The starting design is an antibody Fv that sits against the helices and a short loop of an anti-sigma factor NepR domain-containing protein from Hyphomicrobium.

Starting design: VH: QVQLVQSGAEVKKPGASVKVSCKASGYTFILRLIHWVRQAPGQGLEWMGRIVLVVGEPKYAPRLQDRVTMTRDTSTSTVYMELSSLRSEDTAVYYCARLKGGRNSAYWGQGTTVTVSS VL: DVVMTQSPLSLPVTLGQPASISCKSSQSLVDSNGNTYLHWFQQRPGQSPRRLIYKVSNRDSGVPDRFSGSGSGTDFTLKISRVEAEDVGVYYCMQKLQEPLTFGQGTRLEIK

Target: MSEQMGGSDIAELVQQMEQSEDDPRHCYALVKQRISEYRQMGQDIPDDLARMERSLMVECLQQSQGR

Predicted complex (target, then binder):
Amino acid sequence: MSEQMGGSDIAELVQQMEQSEDDPRHCYALVKQRISEYRQMGQDIPDDLARMERSLMVECLQQSQGR
Amino acid sequence: QVQLVQSGAEVKKPGASVKVSCKASGYTFILRLIHWVRQAPGQGLEWMGRIVLVVGEPKYAPRLQDRVTMTRDTSTSTVYMELSSLRSEDTAVYYCARLKGGRNSAYWGQGTTVTVSS
Amino acid sequence: DVVMTQSPLSLPVTLGQPASISCKSSQSLVDSNGNTYLHWFQQRPGQSPRRLIYKVSNRDSGVPDRFSGSGSGTDFTLKISRVEAEDVGVYYCMQKLQEPLTFGQGTRLEIK
């Protein structure tokens, strides 16, 4: 149950990102906001959400380097 | 560039199962969805389901949910669709696809022909 | 499920003439933010589908400007201003407002 508790929430976030323009900076901001919400509620950040943040940060760096 | 490369054609007997793979390459990352869509000969497109890659969470078309399983392997960037209890009406070309709403964000695999015959 | 109905299902067209394909949804495709999740795909003979238009009227890169999409709510149209030989194929509308995703039946465009 532990790692699956955030799965449906994360799936909804991915669907939200899928409907918008594929801009990694916008998507990164959405993930950062969701992480902030977990922190404000005093909850641990789901591992998969942390992976999303790291992956999007890498994608943002690649975009800024013209890749 | 993003590419979706699928496994080769399959011939199956009724009652068997088939597992089709779809390997993503290029700038693909695990935060995306992969959809599966099939097309029977001379027919239109039917959505089978999708899988959210980061969590491995699938959602299936209600007509197929008892027979379809979608999985992924993040280490090989590969998505799988397995259809069990095959029938002749399952004969179709099976596609994996990214169907994003932004510009230049829709990509389809080349298709995998599955033939179910006695 | 959202039912997508295309017309016509068969569309023979003379080269250089316009073509128009209708797509109607059984319910509104507009979300709470005002976005409309109606997309158009082209499938040339023997090929995988290719998206032409996303969110009603936005052309993907590389799609010729003779293709245009319009409509709102439940009624949508794909237009080709001057049909070329390379346009032969089947055209599908698809809604992505809710799962299951659903397609129209397809419109087969042929040169007569």

Antibody residues are marked VH or VL and numbered sequentially along each chain; unmarked residues are the target's. The first two VH loops lay hydrophobic side chains on Ala11, Val14, Met52 and Leu56, while the third loop and VL meet the polar stretch around Glu18 and Gln19. All structures and binding effects here, however plausible, are computed rather than measured. Each candidate is built from, and compared with, the best design so far, the incumbent.

## VL 54 and 99

What comes of VL Tyr54→Thr and VL Glu99→His, where the tyrosine grazes Glu21 and the glutamate hydrogen-bonds to Gln15? Predicted affinity holds steady, and the starting design stays. The threonine has no lasting contact and the histidine only brushes Gln15, but new hydrogen bonds from VH Arg50 to Gln15 and VH His35 to Glu18 may compensate.

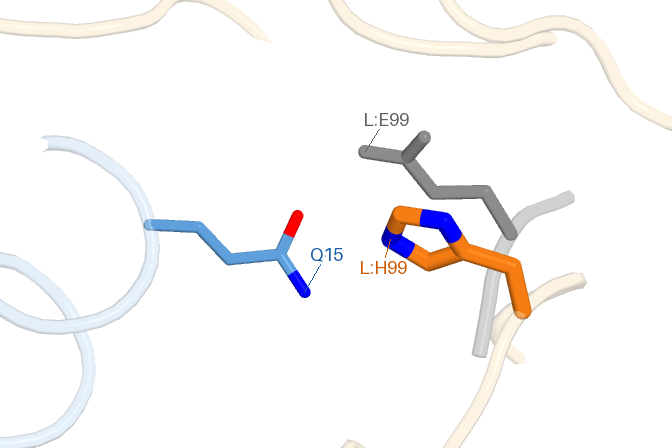
VL Glu99→His beside Gln15, with the old side chain gray, the new one orange and the target blue. In every panel, a dashed line is a polar contact in that particular model; the text goes by what most predictions agree on, which may be fewer bonds.

## VH 32 and 105

VH Arg32 forms salt bridges with Asp22 and Glu59, and VH Ser105 just reaches Asp22, so how do Arg32→Tyr and Ser105→Asn fare there? Predicted affinity increases, and both are carried forward. The tyrosine skims Val14 and Glu59, the asparagine hydrogen-bonds to Asp22, and VH His35 and VH Arg50 bond to Glu18 and Gln15. These gains may outweigh the lost bridges, though neither substitution can be credited alone.

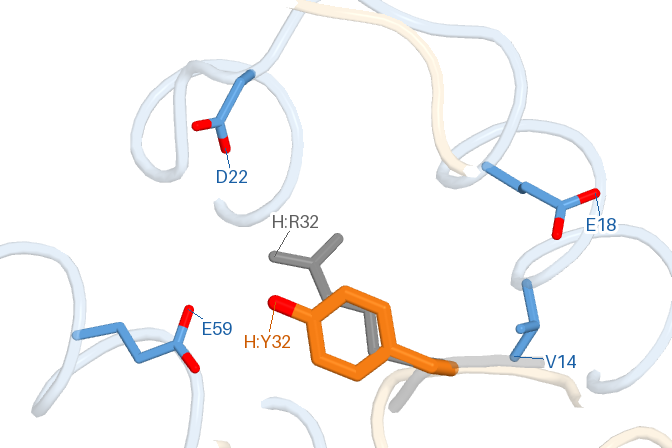
VH Arg32→Tyr with Val14, Glu18, Asp22 and Glu59.

## VH 33 and 105

What if VH Leu33→Ala shortens a side chain resting on Gln15 and Glu18, while VH Asn105→Ser replaces a hydrogen-bond partner of Asp22? This candidate is predicted to bind more weakly and is dropped. The alanine makes a backbone hydrogen bond to Glu18, the serine hardly reaches Asp22, and several neighboring contacts vanish. Thinner packing against the helix may contribute.

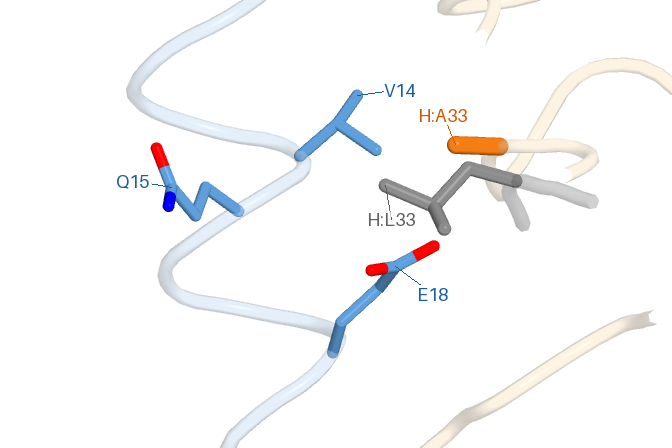
VH Leu33→Ala with Val14, Gln15 and Glu18.

## VH 101

How does VH Gly101→Ser affect a position that bonds backbone to backbone with Glu18? Predicted affinity is about the same, so the glycine stays. Serine preserves that bond and adds packing and a hydrogen bond to Gln19, without evident benefit to this incumbent.

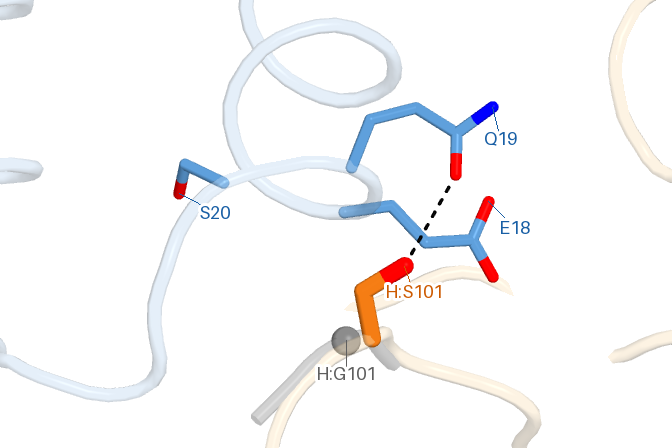
VH Gly101→Ser with Glu18, Gln19 and Ser20.

## VH 55 and 101

What follows VH Val55→Phe, at a contact with Ile10 and Asp48, together with VH Gly101→Tyr, at the backbone bond to Glu18? By the model, the candidate is far less likely to bind, and it is set aside. No reliable binding arrangement emerges. One or both aromatic rings may be too bulky, but there are no dependable contacts to confirm it.

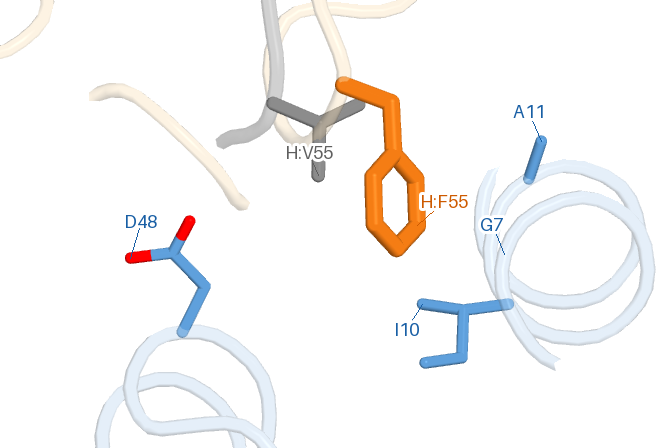
VH Val55→Phe with Gly7, Ile10, Ala11 and Asp48.

## VH 57

VH Glu57 leans on Ala11, so what does VH Glu57→Tyr do? It leaves predicted affinity essentially unchanged, and the incumbent stands. The ring lies against Gly7 and Ser8 instead, apparently trading one small contact patch for another.

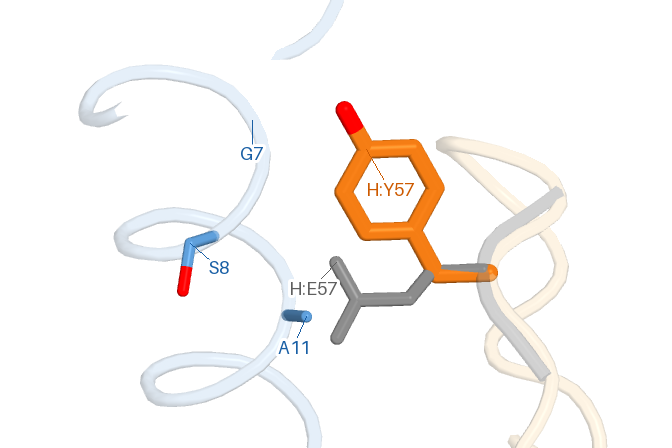
VH Glu57→Tyr with Gly7, Ser8 and Ala11.

## VH 33

Does VH Leu33→Ile matter where the leucine rests on Gln15 and Glu18? The two are predicted to bind about equally, and leucine is retained. Isoleucine covers both residues plus Val14, while VH Lys100 gains a salt bridge to Asp22 and VH Arg50 loses its bond to Gln15. Either branching pattern seems to fit.

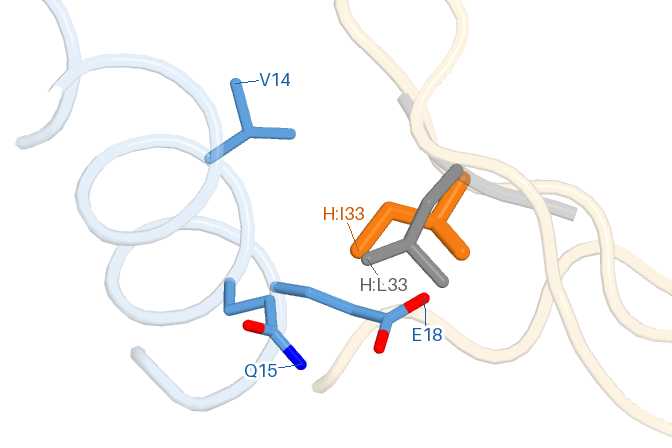
VH Leu33→Ile with Val14, Gln15 and Glu18.

## VH 53 and 105

What about VH Leu53→Val, at a position without lasting target contact, paired with VH Asn105→Ser, at the hydrogen bond to Asp22? The pair is predicted to bind more tightly and becomes the incumbent. The valine also stays off the target and the serine merely grazes Asp22, so contacts do not explain the gain. An effect on loop shape is possible.

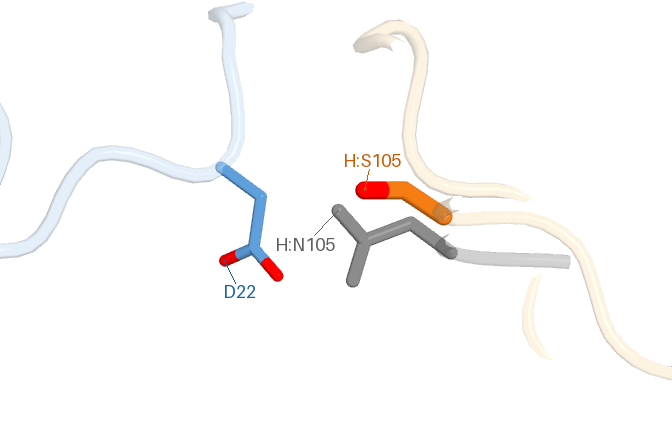
VH Asn105→Ser beside Asp22.

## VH 103 and VL 54

Glu21 has a backbone hydrogen bond with VH Arg103 and a faint contact with VL Tyr54, so how do VH Arg103→Pro and VL Tyr54→His fare? Predicted affinity scarcely moves, and neither is kept. Neither new residue holds on to the target, suggesting that these two contacts contribute little.

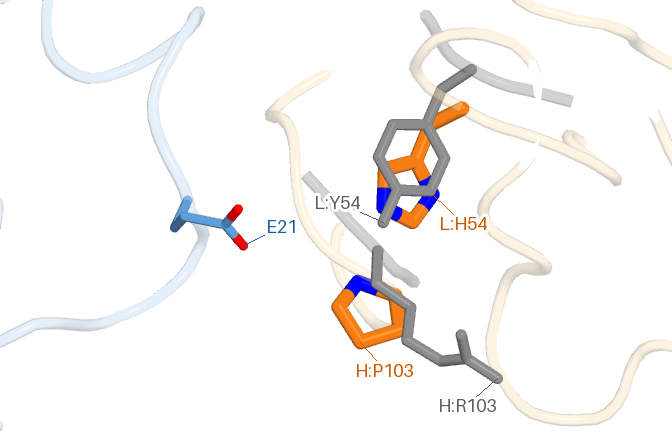
VH Arg103→Pro and VL Tyr54→His with Glu21.

## VH 33 and 101

What results from VH Leu33→Val, where leucine now covers Val14, Gln15 and Glu18, plus VH Gly101→Ala, at the Glu18 backbone bond? The model finds binding about as likely, and the incumbent remains. Valine retains only Glu18, while alanine keeps the backbone bond and meets Gln19. A small loss and a small gain may cancel.

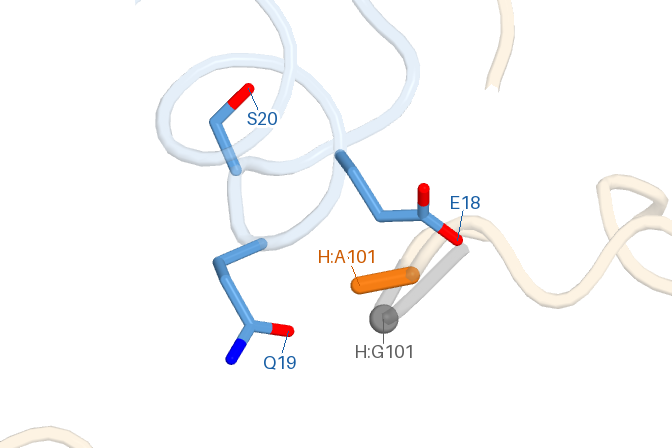
VH Gly101→Ala with Glu18, Gln19 and Ser20.

## VH 55 and VL 96

VH Val55 touches Ile10 and Asp48, while VL Lys96 lies against Glu18, forms a salt bridge with it and has a backbone hydrogen bond to Gln19. What do VH Val55→Arg and VL Lys96→Gly bring? Predicted affinity decreases, and both are discarded. The arginine keeps Ile10 and pairs with Asp48, but the glycine only skims Gln19. Losing the lysine's contacts plausibly costs more than the new salt bridge returns.

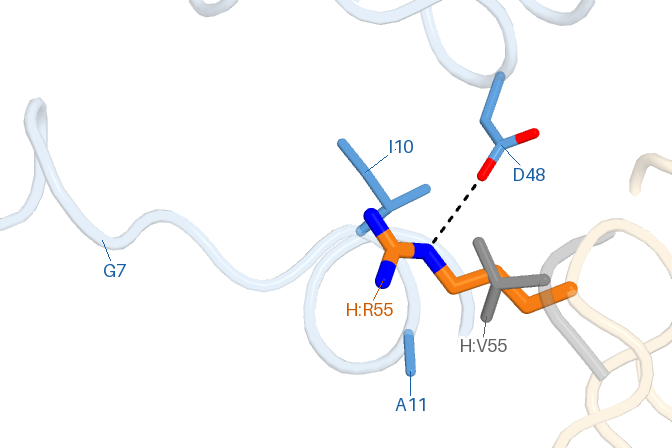
VH Val55→Arg with Gly7, Ile10, Ala11 and Asp48.

## VL 55

What is the effect of VL Lys55→Thr, where the lysine brushes Gln19 and Glu21? Predicted affinity stays level, and the lysine remains. Threonine makes no persistent contact, while VH Val55 picks up Gly7. The light touch of the lysine appears dispensable.

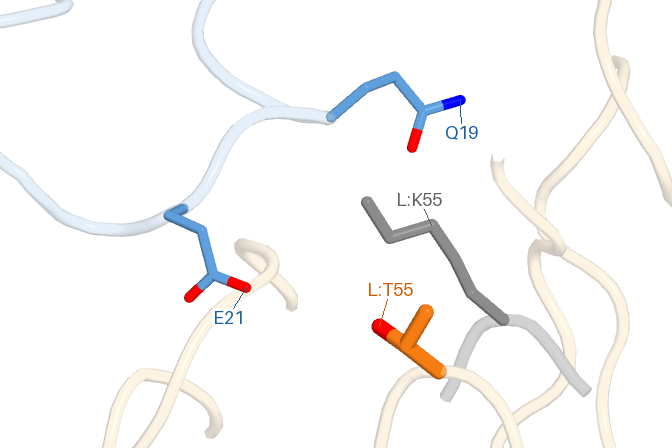
VL Lys55→Thr with Gln19 and Glu21.

## VH 54 and 101

How do VH Val54→Ile, against Asp48 and Met52, and VH Gly101→Leu, at the Glu18 backbone bond, work together? The candidate is predicted to bind much like the incumbent, which stays. Both positions keep their contacts, and the leucine adds Gln19. VH Lys100 gains bonds to the Ser20 and Glu21 backbones as VH Val55 leaves Asp48. Both sites seem to tolerate extra aliphatic bulk.

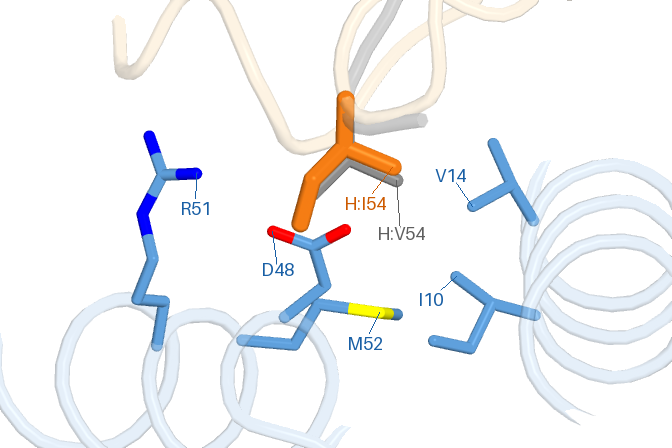
VH Val54→Ile with Ile10, Val14, Asp48, Arg51 and Met52.

## VH 101 in another setting

What does VH Gly101→Ser do at the Glu18 backbone bond, now that the incumbent carries VH Val53 and VH Ser105? Predicted affinity increases, and the serine is adopted. It again keeps the backbone bond while nestling against Gln19 and hydrogen-bonding to it. VH Tyr32 also settles onto Asp22, and VH Leu31 leaves Ser55. Since the same serine contacts brought no gain earlier, their value probably depends on the surrounding loops.

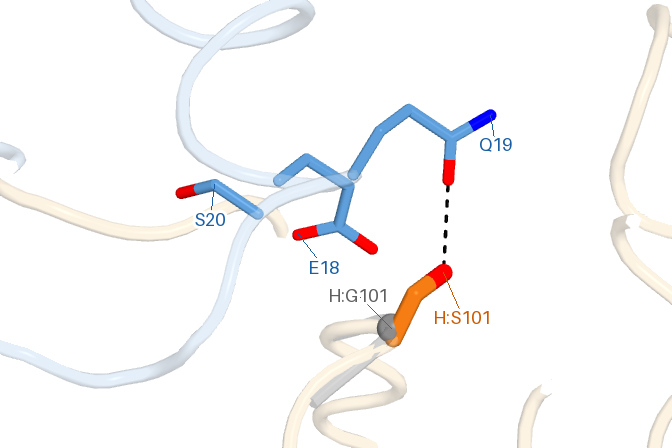
VH Gly101→Ser with Glu18, Gln19 and Ser20.

## VH 99

VH Leu99 only just reaches Glu18, so what happens with VH Leu99→Lys? Predicted affinity decreases sharply, and the leucine stays. The lysine contacts Glu18 without a salt bridge and bonds to the Met17 backbone. VH Tyr32 shifts from Asp22 to Glu59, which loses its bond to VH Thr28. A poorly compensated charge may be rearranging the interface, despite a new bridge from VL Arg51 to Glu21.

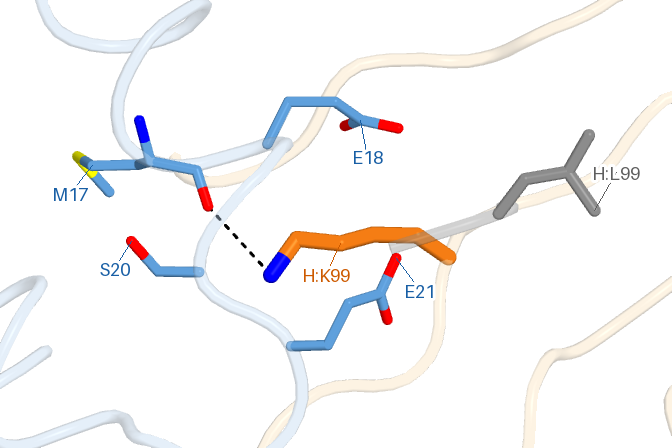
VH Leu99→Lys with Met17, Glu18, Ser20 and Glu21, the old binder laid onto the new pose.

## VH 33 and 57

What comes of VH Leu33→Ala, at contacts with Val14 and Glu18, alongside VH Glu57→Asn, at Ala11? Binding is less likely by the model, so neither is kept. The asparagine still rests on Ala11, but the alanine scarcely reaches either partner, and VH Arg98 loses its salt bridge to Asp22. Both candidates with this alanine fall behind, suggesting it is too small, though it is never tested alone.

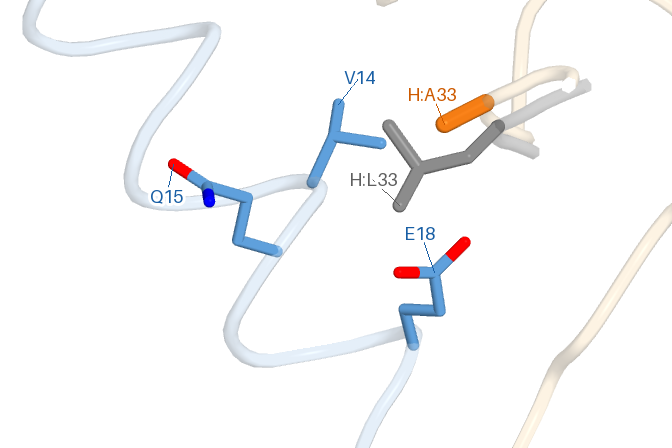
VH Leu33→Ala with Val14, Gln15 and Glu18.

## VH 52 and 101

VH Val52 sits on Ala11 and Val14, and VH Ser101 bonds to Glu18 and Gln19. How do VH Val52→Lys and VH Ser101→Arg fare? The pair is predicted to bind far more weakly and is dropped. The lysine adds bonds to Gln15 and the Ala11 backbone, while the arginine holds Gln19 but loses the Glu18 backbone bond. VH Tyr32 also leaves Asp22. Long, charged side chains may be costly to fit here, though their shares cannot be separated.

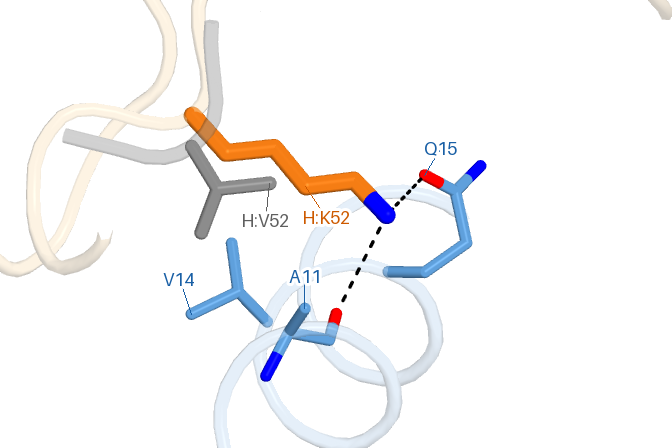
VH Val52→Lys with Ala11, Val14 and Gln15.

## VH 32 and 105 revisited

Asp22 receives packing and a hydrogen bond from VH Tyr32 and a light touch from VH Ser105, so what follows VH Tyr32→Gln and VH Ser105→Gly? Predicted affinity decreases, and the incumbent holds. Neither replacement keeps a steady contact, and VH Lys100 and VH Arg103 lose bonds to Met17 and Glu21. The hold on the target's acidic loop appears to loosen.

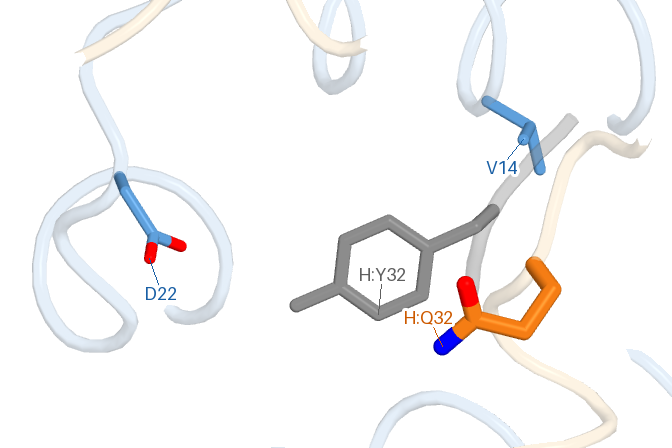
VH Tyr32→Gln with Val14 and Asp22.

## The overall best

Which design leads? The last incumbent, carrying VH Arg32→Tyr, VH Leu53→Val and VH Gly101→Ser, is predicted to bind far more tightly than the start.

Final design: VH: QVQLVQSGAEVKKPGASVKVSCKASGYTFILYLIHWVRQAPGQGLEWMGRIVVVVGEPKYAPRLQDRVTMTRDTSTSTVYMELSSLRSEDTAVYYCARLKSGRNSAYWGQGTTVTVSS VL: DVVMTQSPLSLPVTLGQPASISCKSSQSLVDSNGNTYLHWFQQRPGQSPRRLIYKVSNRDSGVPDRFSGSGSGTDFTLKISRVEAEDVGVYYCMQKLQEPLTFGQGTRLEIK

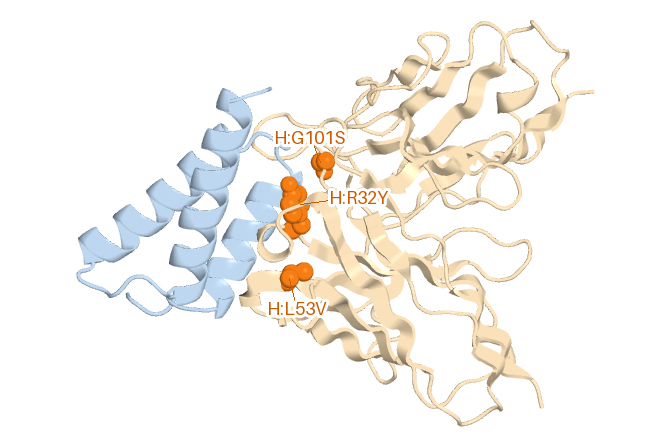
The final complex, with the target pale blue, the binder pale orange and side chains that differ from the start as orange spheres.

What does this target want from a binder? The predictions favor medium-sized hydrophobic side chains against its helices, at VH 30, 31, 33, 52, 54 and 55, with valine at the noncontacting VH 53. Around the acidic stretch they favor precisely placed polar partners: VH His35 and VL Lys96 for Glu18, VH Ser101 for the Glu18 backbone and Gln19, and VH Tyr32, VH Arg98 and VH Lys100 for Asp22.

Extra positive charge is no general remedy, and lysine at VH 99 is strongly disfavored. Paired substitutions also argue, less conclusively, against alanine at VH 33, glycine at VL 96, glutamine at VH 32, lysine at VH 52, and aromatic rings or arginine at VH 55 and VH 101.